# Antibody Fv variants against an Achromobacter surface-adhesin protein E-like domain

The surface this Fv covered combined short helices, strands and loops, with several arginines beside hydrophobic and small polar side chains. It belonged to a surface-adhesin protein E-like domain-containing protein from Achromobacter.

Target sequence: MKFQLLVVAALLGSSAHAAGWQYITPDHKAAGQFDVDRTSRYGRFATAWAKFEYATAQTLPRTGKAYDLVLTRFLFDCESGRGGVMQNRMYLRGQEQEVLAIPFDVVRSSMLNGLPAASPIQLLMNTACRRPSQAGEPQIE

Starting Fv: VH: QITLKESGPTLVKPTQTLTLTCTVSGFDLSRAVINWIRQPPGKALEWLGVILPGFYERYNAAFMSRLTITKDNSKNQVVLTMNNMDPVDTATYYCARNSTERDPDGIDYWGQGTLVTVSS VL: DIQMTQSPSSLSASVGDRVTITCKASQDIRKRLAWYQQKPGKAPKLLIYDASKRETGVPDRFSGSGYGTDFTFTISSLQPEDIATYFCQQLWDVPYTFGQGTKLEIK

The predicted pose of the binder on its target:
């Protein structure tokens, strides 16, 4: 199993805690990776996990908590080509700082956005959407 | 019955801060997606921002520097705060809910709207 | 930001006429488009979502079509109660922008 290293701007913008590509601006503060083997397909939808590591600790605006690593679970709509964040787990030096989890039916209905053309996140979607479909819906992990 | 109701109507002077409260009922706010949208007189609707479960917010970049959306799930309230008001901000302001029952989404329930007038 | 341009800005038609309103997106939004009806002094009402799907309780004289950048909203046989302003909205990417509206009047 091999992670594909992906340099991705922070998923959490200055005012956002998760979800939506518009607050994941390219800033060169984080190195991103995703695990091809932690992709799953659920009929029309797919999920994938990514890891984003920051050289300099970041601060959550709402809580003031610091973090240097985020584990992000994406939800992709393989038919429309939209994506969103289903879960974020934020850490500082291995210590969990914040967990955000958004129910599948909310993400699919209200939080999916178009992906930037030729973006690393679009490549992740394409990978996850090629997986064989399994029954059911993604559950919060 | 699903309802959303904006506070007001409100008169503010230029440079003052606007605070609007949207009170909701008939659904679980902690699982809901609430938008703020405004409509200047005779003009198009403008999407301002949204608050989602987990206190996640998304804003229109044009307003982001002076706009804050917060909520209190126990009070069934969503609050819009907009700093440094200007006469061009005169509009009817709506809070509105995205459907969580359909895929893809749409804004299926709207408040009645509240007029905000900004004048010296 | 994705700009949404509606045409025409206003129109006048007779009861029973077929009415067509178009909406053009500044970039590909697939079918992530909604249509709303707004009567004077009222909040907008959702009619069509995902470009072509009617909301529950919306009469079948209302329809939508399109994909990509060019979208059409049609009233197959105009009724007196259809006097309103109609808006499109893209739901592809934030900010979820609206068209400038089309005011529909009965002759």
């Amino acid at each position: 199993m091999k992670f594909q290293l992906l340099v991705v701007a922070a998923l959490l913008g200055s005012s956002a805690h998760a979800a939506g590509w518009q607050y994941i601006t390219p800033d060169h503060k984080a190195a991103g990776q995703f695990d091809v083997d932690r992709t799953s397909r659920y009929g029309r939808f797919a999920t994938a996990w990514a890891k984003f590591e920051y050289a300099t600790a970041q601060t959550l605006p709402r809580t003031g908590k610091a973090y240097d690593l985020v584990l992000t679970r994406f939800l992709f709509d393989c038919e429309s080509g939209r994506g969103g964040v289903m879960q974020n787990r934020m850490y500082l030096r291995g210590q969990e700082q914040e967990v955000l989890a958004i129910p599948f039916d909310v993400v699919r209905s209200s939080m999916l956005n178009g992906l930037p053309a030729a973006s690393p996140i679009q490549l992740l979607m394409n990978t996850a959407c090629r997986r064989p479909s399994q029954a059911g819906e993604p559950q919060i992990e | 019955q699903i309802t959303l109701k904006e506070s007001g109507p409100t008169l503010v002077k230029p440079t003052q801060t606007l605070t609007l409260t949207c009170t909701v009922s008939g659904f679980d706010l902690s699982r809901a997606v609430i938008n703020w949208i405004r409509q200047p007189p005779g003009k198009a609707l403008e999407w301002l921002g949204v608050i989602l479960p987990g206190f996640y917010e998304r804003y229109n970049a044009a307003f982001m520097s002076r706009l804050t959306i917060t909520k209190d799930n126990s009070k069934n309230q969503v609050v819009l705060t907009m700093n440094n008001m200007d006469p061009v901000d005169t509009a009817t302001y709506y809070c509105a809910r995205n459907s969580t029952e359909r895929d893809p989404d749409g804004i299926d329930y709207w408040g009645q709207g509240t007029l905000v007038t900004v004048s010296s | 930001d994705i700009q949404m341009t509606q045409s025409p800005s206003s129109l006048s038609a007779s009861v029973g006429d077929r009415v067509t309103i178009t909406c053009k997106a500044s970039q590909d939004i697939r079918k992530r488009l909604a249509w709303y009806q707004q009567k004077p002094g009222k909040a907008p009402k959702l009619l069509i979502y995902d470009a072509s799907k009617r909301e529950t309780g919306v009469p079948d004289r209302f329809s939508g079509s399109g994909y990509g950048t060019d979208f059409t909203f049609t009233i197959s046989s105009l009724q007196p109660e259809d006097i309103a302003t109609y808006f499109c909205q893209q739901l592809w990417d934030v900010p979820y922008t609206f068209g400038q509206g089309t005011k529909l009047e009965i002759k």

All structures were computed, and every verdict on binding was a prediction from a modelled interface, not a measurement. Numbering runs sequentially along each chain, and binder residues are labelled heavy or light.

## Step 1: heavy N98Q

Heavy Asn98 in CDR-H3 rested against target Ser110. With glutamine there, the modelled interaction got weaker. No reliable pose emerged, so it is only a guess that the longer amide lacked room.

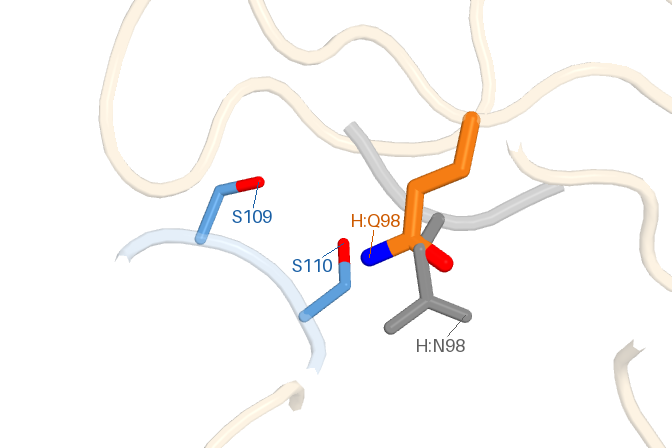
Heavy N98Q beside target Ser109 and Ser110, with the old side chain gray, the new one orange and target residues blue. Dashes in these pictures mark polar contacts in a single prediction; the discussion ignores those that don't recur across predictions.

## Step 2: heavy P53Y and heavy D105Y

Heavy Pro53 in CDR-H2 touched target Val106, while heavy Asp105 in CDR-H3 lay against target Ser109 and Ser110, sharing a backbone hydrogen bond with the former. The pair weakened the modelled interaction and left the pose uncertain. Either bulky ring may have crowded the site.

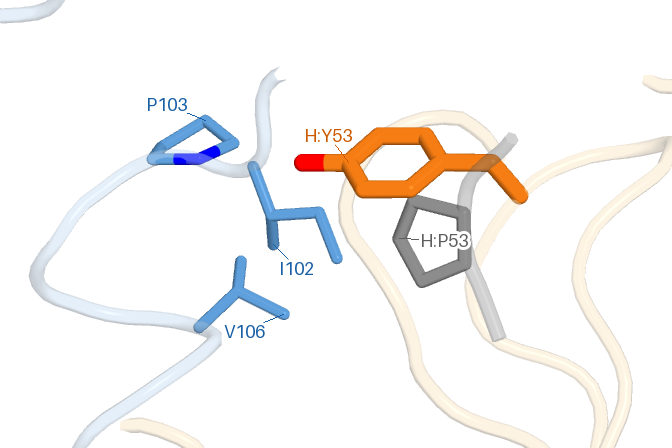
Heavy P53Y near target Ile102, Pro103 and Val106.

## Step 3: heavy D103Q

Heavy Asp103 in CDR-H3 formed a salt bridge with target Arg44 and touched target Arg108. Predicted binding was weaker with glutamine. The complex could not be placed reliably, but an acid plausibly suited those basic neighbours better.

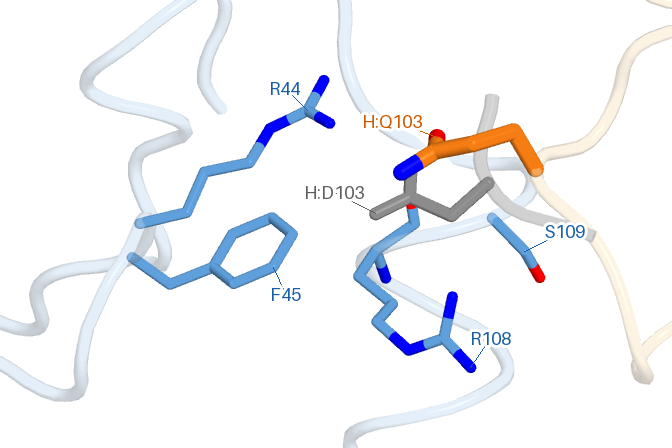
Heavy D103Q among target Arg44, Phe45, Arg108 and Ser109.

## Step 4: heavy E101K and light D93S

Heavy Glu101 in CDR-H3 had no consistent partner, and light Asp93 in CDR-L3 grazed target Asn113 and Gly114. The modelled interaction got stronger, and both edits were carried forward.

Heavy Lys101 only brushed target Arg108, and light Ser93 kept the same faint contacts. The pose shifted, however, bringing heavy Arg31, Pro53 and Tyr56 against target Val106, Met111 and Val85, respectively. That repacking may explain the gain, which neither edit could claim alone.

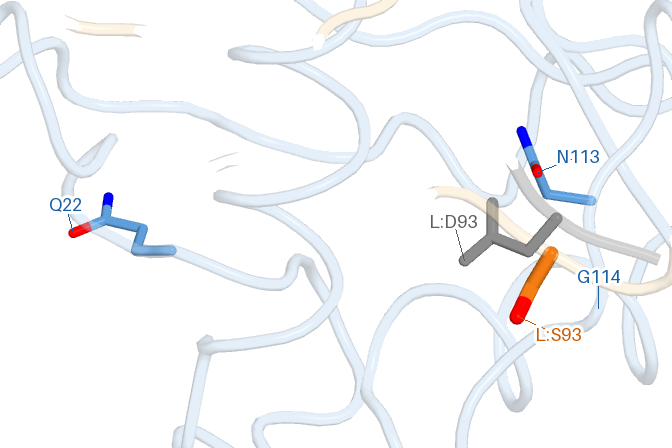
Light D93S near target Gln22, Asn113 and Gly114.

## Step 5: heavy L52V and light R30S

Heavy Leu52 in CDR-H2 leaned on target Met111, and light Arg30 in CDR-L1 just reached target Ser80. Compared with the best design so far, this variant had a weaker modelled interaction.

Heavy Val52 still met the methionine, but light Ser30 lacked a steady contact. Heavy Tyr56 lost target Val85, and light Arg32 approached target Arg44, so poorer packing and charge repulsion may both have contributed.

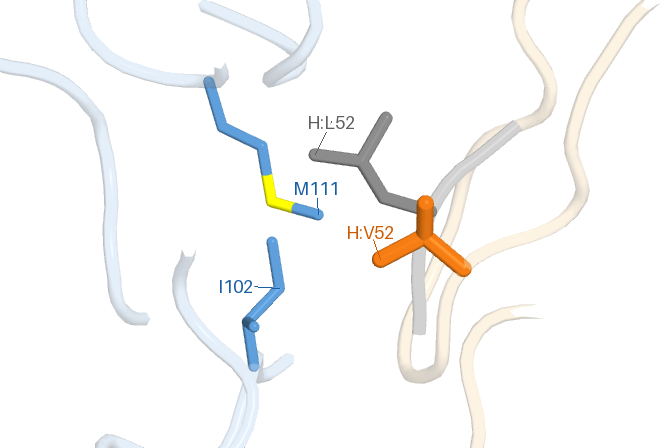
Heavy L52V beside target Ile102 and Met111.

## Step 6: heavy F55L

The ring of heavy Phe55 in CDR-H2 lay against target Arg62. Leucine made the modelled interaction much weaker. There was no dependable pose to inspect, though a flat aromatic face probably suited arginine better than a branched aliphatic chain did.

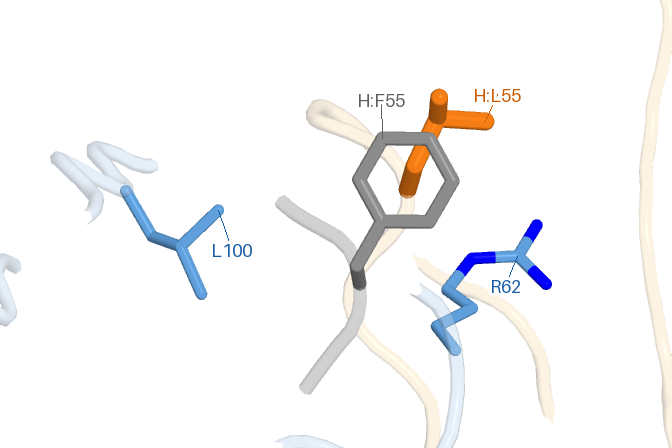
Heavy F55L next to target Arg62 and Leu100.

## Step 7: light R32Y

Light Arg32 in CDR-L1 sat close to another positive charge, target Arg82. The modelled interaction became much stronger with tyrosine, which was kept.

Light Tyr32 settled against that arginine, likely replacing repulsion with favourable ring packing. Elsewhere, the backbone of heavy Arg31 gained a hydrogen bond to target Arg108.

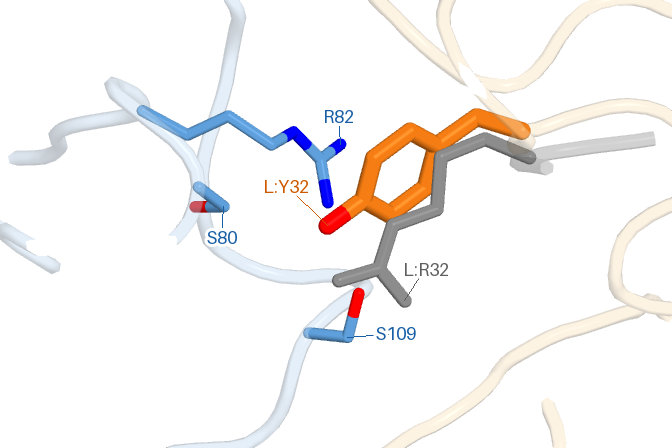
Light R32Y with target Ser80, Arg82 and Ser109.

## Step 8: heavy L52F and heavy R102W

Heavy Leu52 contacted target Met111. Heavy Arg102 in CDR-H3 touched target Phe104 and hydrogen-bonded to the backbones of target Val107 and Ser109. Predicted binding weakened sharply.

Heavy Phe52 retained the methionine, and heavy Trp102 spread across a patch including target Arg44, Phe45 and Leu112. Meanwhile, heavy Tyr56 lost contacts with target Val85, Asn88 and Ala101, suggesting that the added bulk disturbed the fit elsewhere.

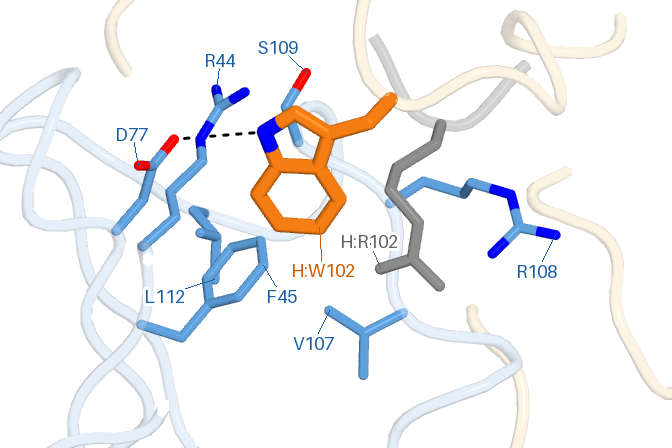
Heavy R102W amid target Arg44, Phe45, Val107, Arg108, Ser109 and Leu112.

## Step 9: heavy V33A and heavy R102H

Heavy Val33 in CDR-H1 touched target Met111, and heavy Arg102 held the target backbone as before. The modelled interaction stayed about the same, and neither edit was kept.

Both new residues made only glancing contacts. In a shifted pose, heavy Arg31 and Pro53 reached target Ser110 and heavy Tyr56 met target Met111, perhaps offsetting the lost hydrogen bonds.

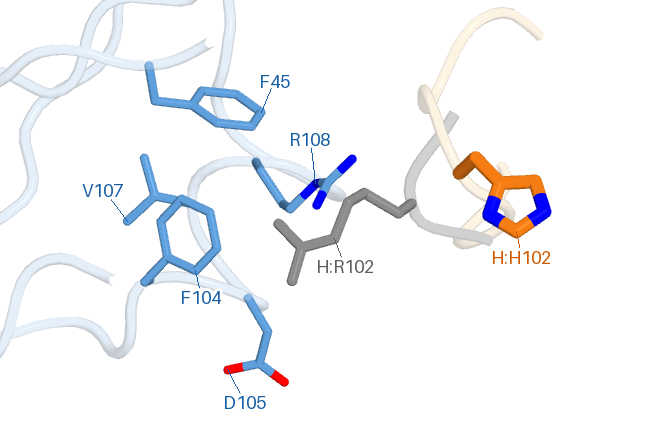
Heavy R102H near target Phe104, Val107 and Arg108.

## Step 10: heavy F55G and heavy R102I

Heavy Phe55 met target Arg62, while heavy Arg102 engaged target Phe104, Val107 and Ser109. A far weaker modelled interaction followed. Neither replacement held a steady contact, and heavy Arg31 and Val33 lost contacts too. Step 6 suggested that losing the ring was part of the cost.

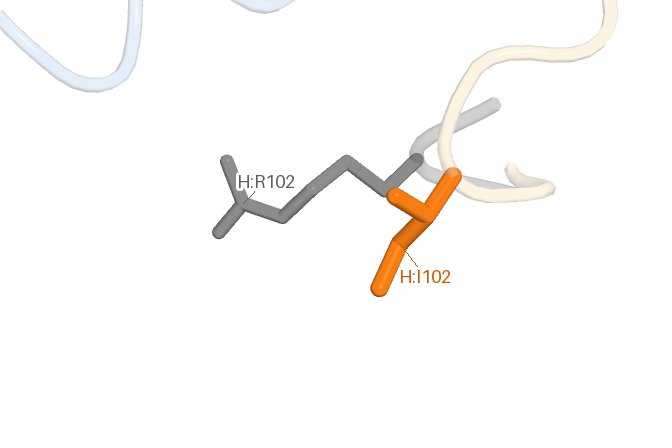
Heavy R102I, with the old binder laid onto the new pose and no target residue close enough to draw.

## Step 11: heavy D103L and light S93Q

Heavy Asp103 paired with target Arg44, and light Ser93 touched target Asn113. Together the edits greatly weakened the modelled interaction.

Light Gln93 hydrogen-bonded to the backbone of target Gly114, but heavy Leu103 merely skimmed target Val107 and Ser109. Given step 3, removing the acid was the likelier cause.

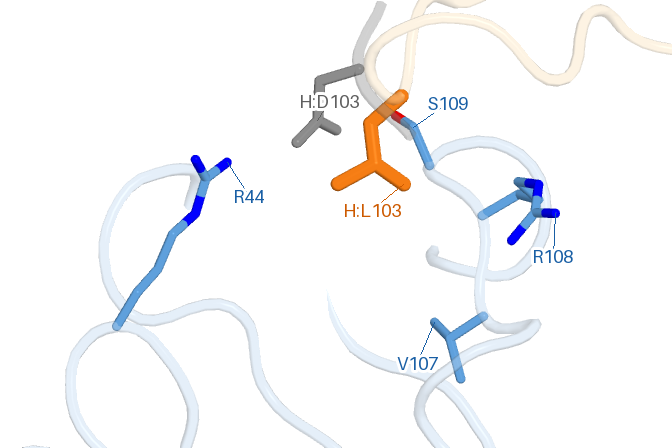
Heavy D103L with target Arg44, Val107, Arg108 and Ser109.

## Step 12: heavy Y56M and heavy K101W

Heavy Tyr56 in CDR-H2 covered target Val85, Asn88 and Leu100 through Ile102, with hydrogen bonds to the target backbone. Heavy Lys101 brushed target Arg108. Predicted binding was essentially unchanged, so the best design so far stood.

Heavy Met56 lay on target Val85, Gln87, Leu100 and Ile102, apparently an adequate substitute, while heavy Trp101 stayed peripheral.

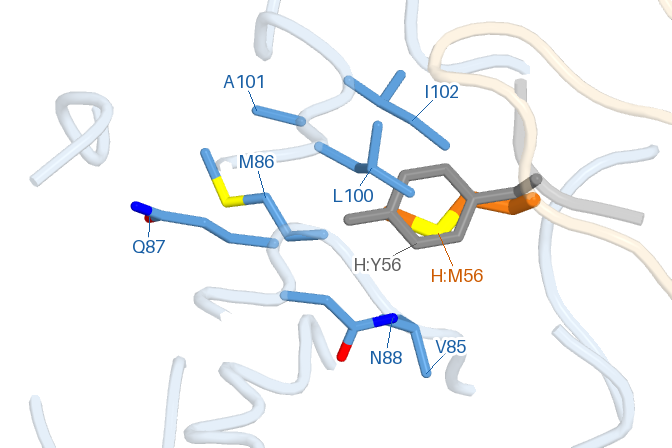
Heavy Y56M over target Val85, Gln87, Asn88, Leu100 and Ile102.

## Step 13: heavy D105N and light V94N

Heavy Asp105 touched target Ser109 and hydrogen-bonded to the backbone of target Ser110. Light Val94 in CDR-L3 bonded to target Asn113 through its own backbone. This pair strengthened the modelled interaction and was carried forward.

Heavy Asn105 added hydrogen bonds to target Arg82 and Ser109, light Asn94 added one to target Asn113, and heavy Asn98 gained one to target Ser110. Amides both donate and accept hydrogen bonds, which probably suited this polar patch, though neither edit was tested alone.

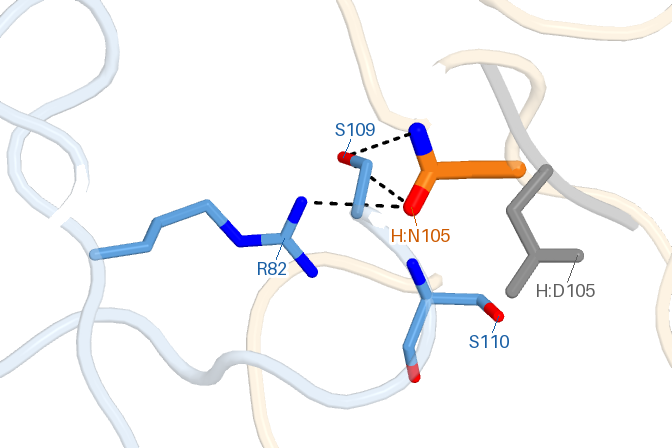
Heavy D105N beside target Arg82, Ser109 and Ser110.

## Step 14: heavy Y56M

Heavy Tyr56 covered the same strands, now also bonding to the side chain of target Asn88. Methionine left the modelled interaction roughly level and was not adopted.

It packed as in step 12, suggesting that hydrophobic coverage mattered more than the hydroxyl. The salt bridge from heavy Asp103 to target Arg44 also disappeared, so that bridge alone may not explain the acid's value.

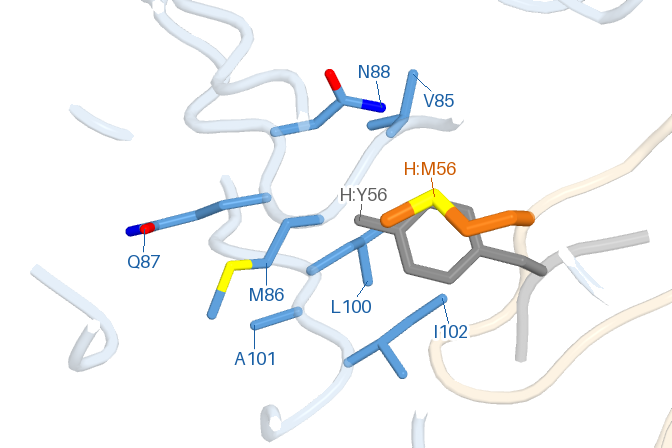
Heavy Y56M against target Val85, Gln87, Asn88, Leu100 and Ile102.

## Step 15: heavy R102N

Heavy Arg102 hydrogen-bonded to the backbones of target Val107 and Ser109. With asparagine, the modelled interaction got far weaker.

Heavy Asn102 scarcely reached target Arg108 and Ser109, and the pose moved, placing heavy Asp103 near the like-charged target Asp77. Histidine had also given up those bonds in step 9, so this particular rearrangement may have made the difference.

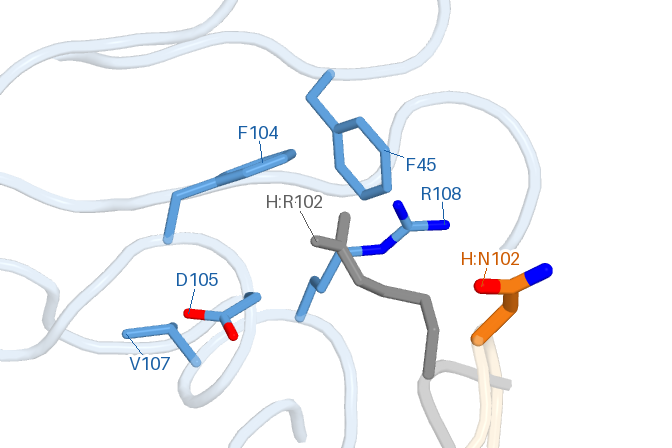
Heavy R102N near target Phe104, Val107 and Arg108.

## Step 16: heavy N105T and light Y32S

Heavy Asn105 bonded to target Arg82, Ser109 and Ser110, and light Tyr32 rested on that same arginine. Predicted binding fell steeply.

In the altered pose, light Ser32 hydrogen-bonded to target Arg82, but heavy Thr105 had no stable partner. The new bond probably could not replace both the ring and the amide network.

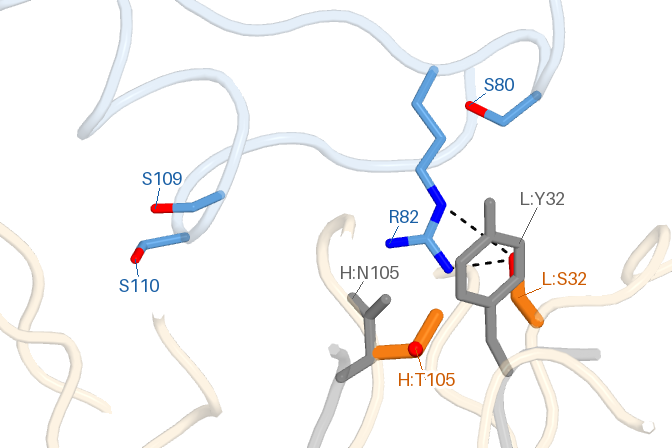
Heavy N105T and light Y32S around target Ser80, Arg82, Ser109 and Ser110.

## What this target wants from a binder

The best design overall came from step 13. It carried heavy E101K and D105N with light R32Y, D93S and V94N, and its modelled interaction was far stronger than that of the start.

Final Fv: VH: QITLKESGPTLVKPTQTLTLTCTVSGFDLSRAVINWIRQPPGKALEWLGVILPGFYERYNAAFMSRLTITKDNSKNQVVLTMNNMDPVDTATYYCARNSTKRDPNGIDYWGQGTLVTVSS VL: DIQMTQSPSSLSASVGDRVTITCKASQDIRKYLAWYQQKPGKAPKLLIYDASKRETGVPDRFSGSGYGTDFTFTISSLQPEDIATYFCQQLWSNPYTFGQGTKLEIK

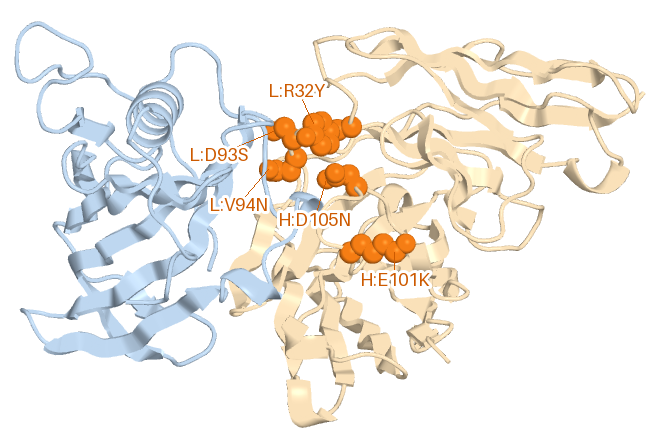
The final complex, with the target pale blue, the binder pale orange and side chains that differ from the start as orange spheres.

The predictions favoured aromatic rings against target arginines: light Tyr32 on target Arg82 and heavy Phe55 on target Arg62. Around target Ser109, Ser110 and Asn113 they favoured asparagine at heavy 98 and, as a pair, at heavy 105 and light 94. CDR-H3 did best with aspartate at heavy 103 near target Arg44 and arginine at heavy 102 reaching the target backbone, although histidine there was tolerated alongside heavy V33A.

Heavy Val33, Leu52 and Pro53 supplied hydrophobic cover for target Met111, and heavy 56 accepted tyrosine or methionine over the strands. The predictions argued against a positive charge facing target Arg82, against removing either arginine-facing ring and, from paired edits only, against adding large aromatics at heavy 52, 53, 102 and 105.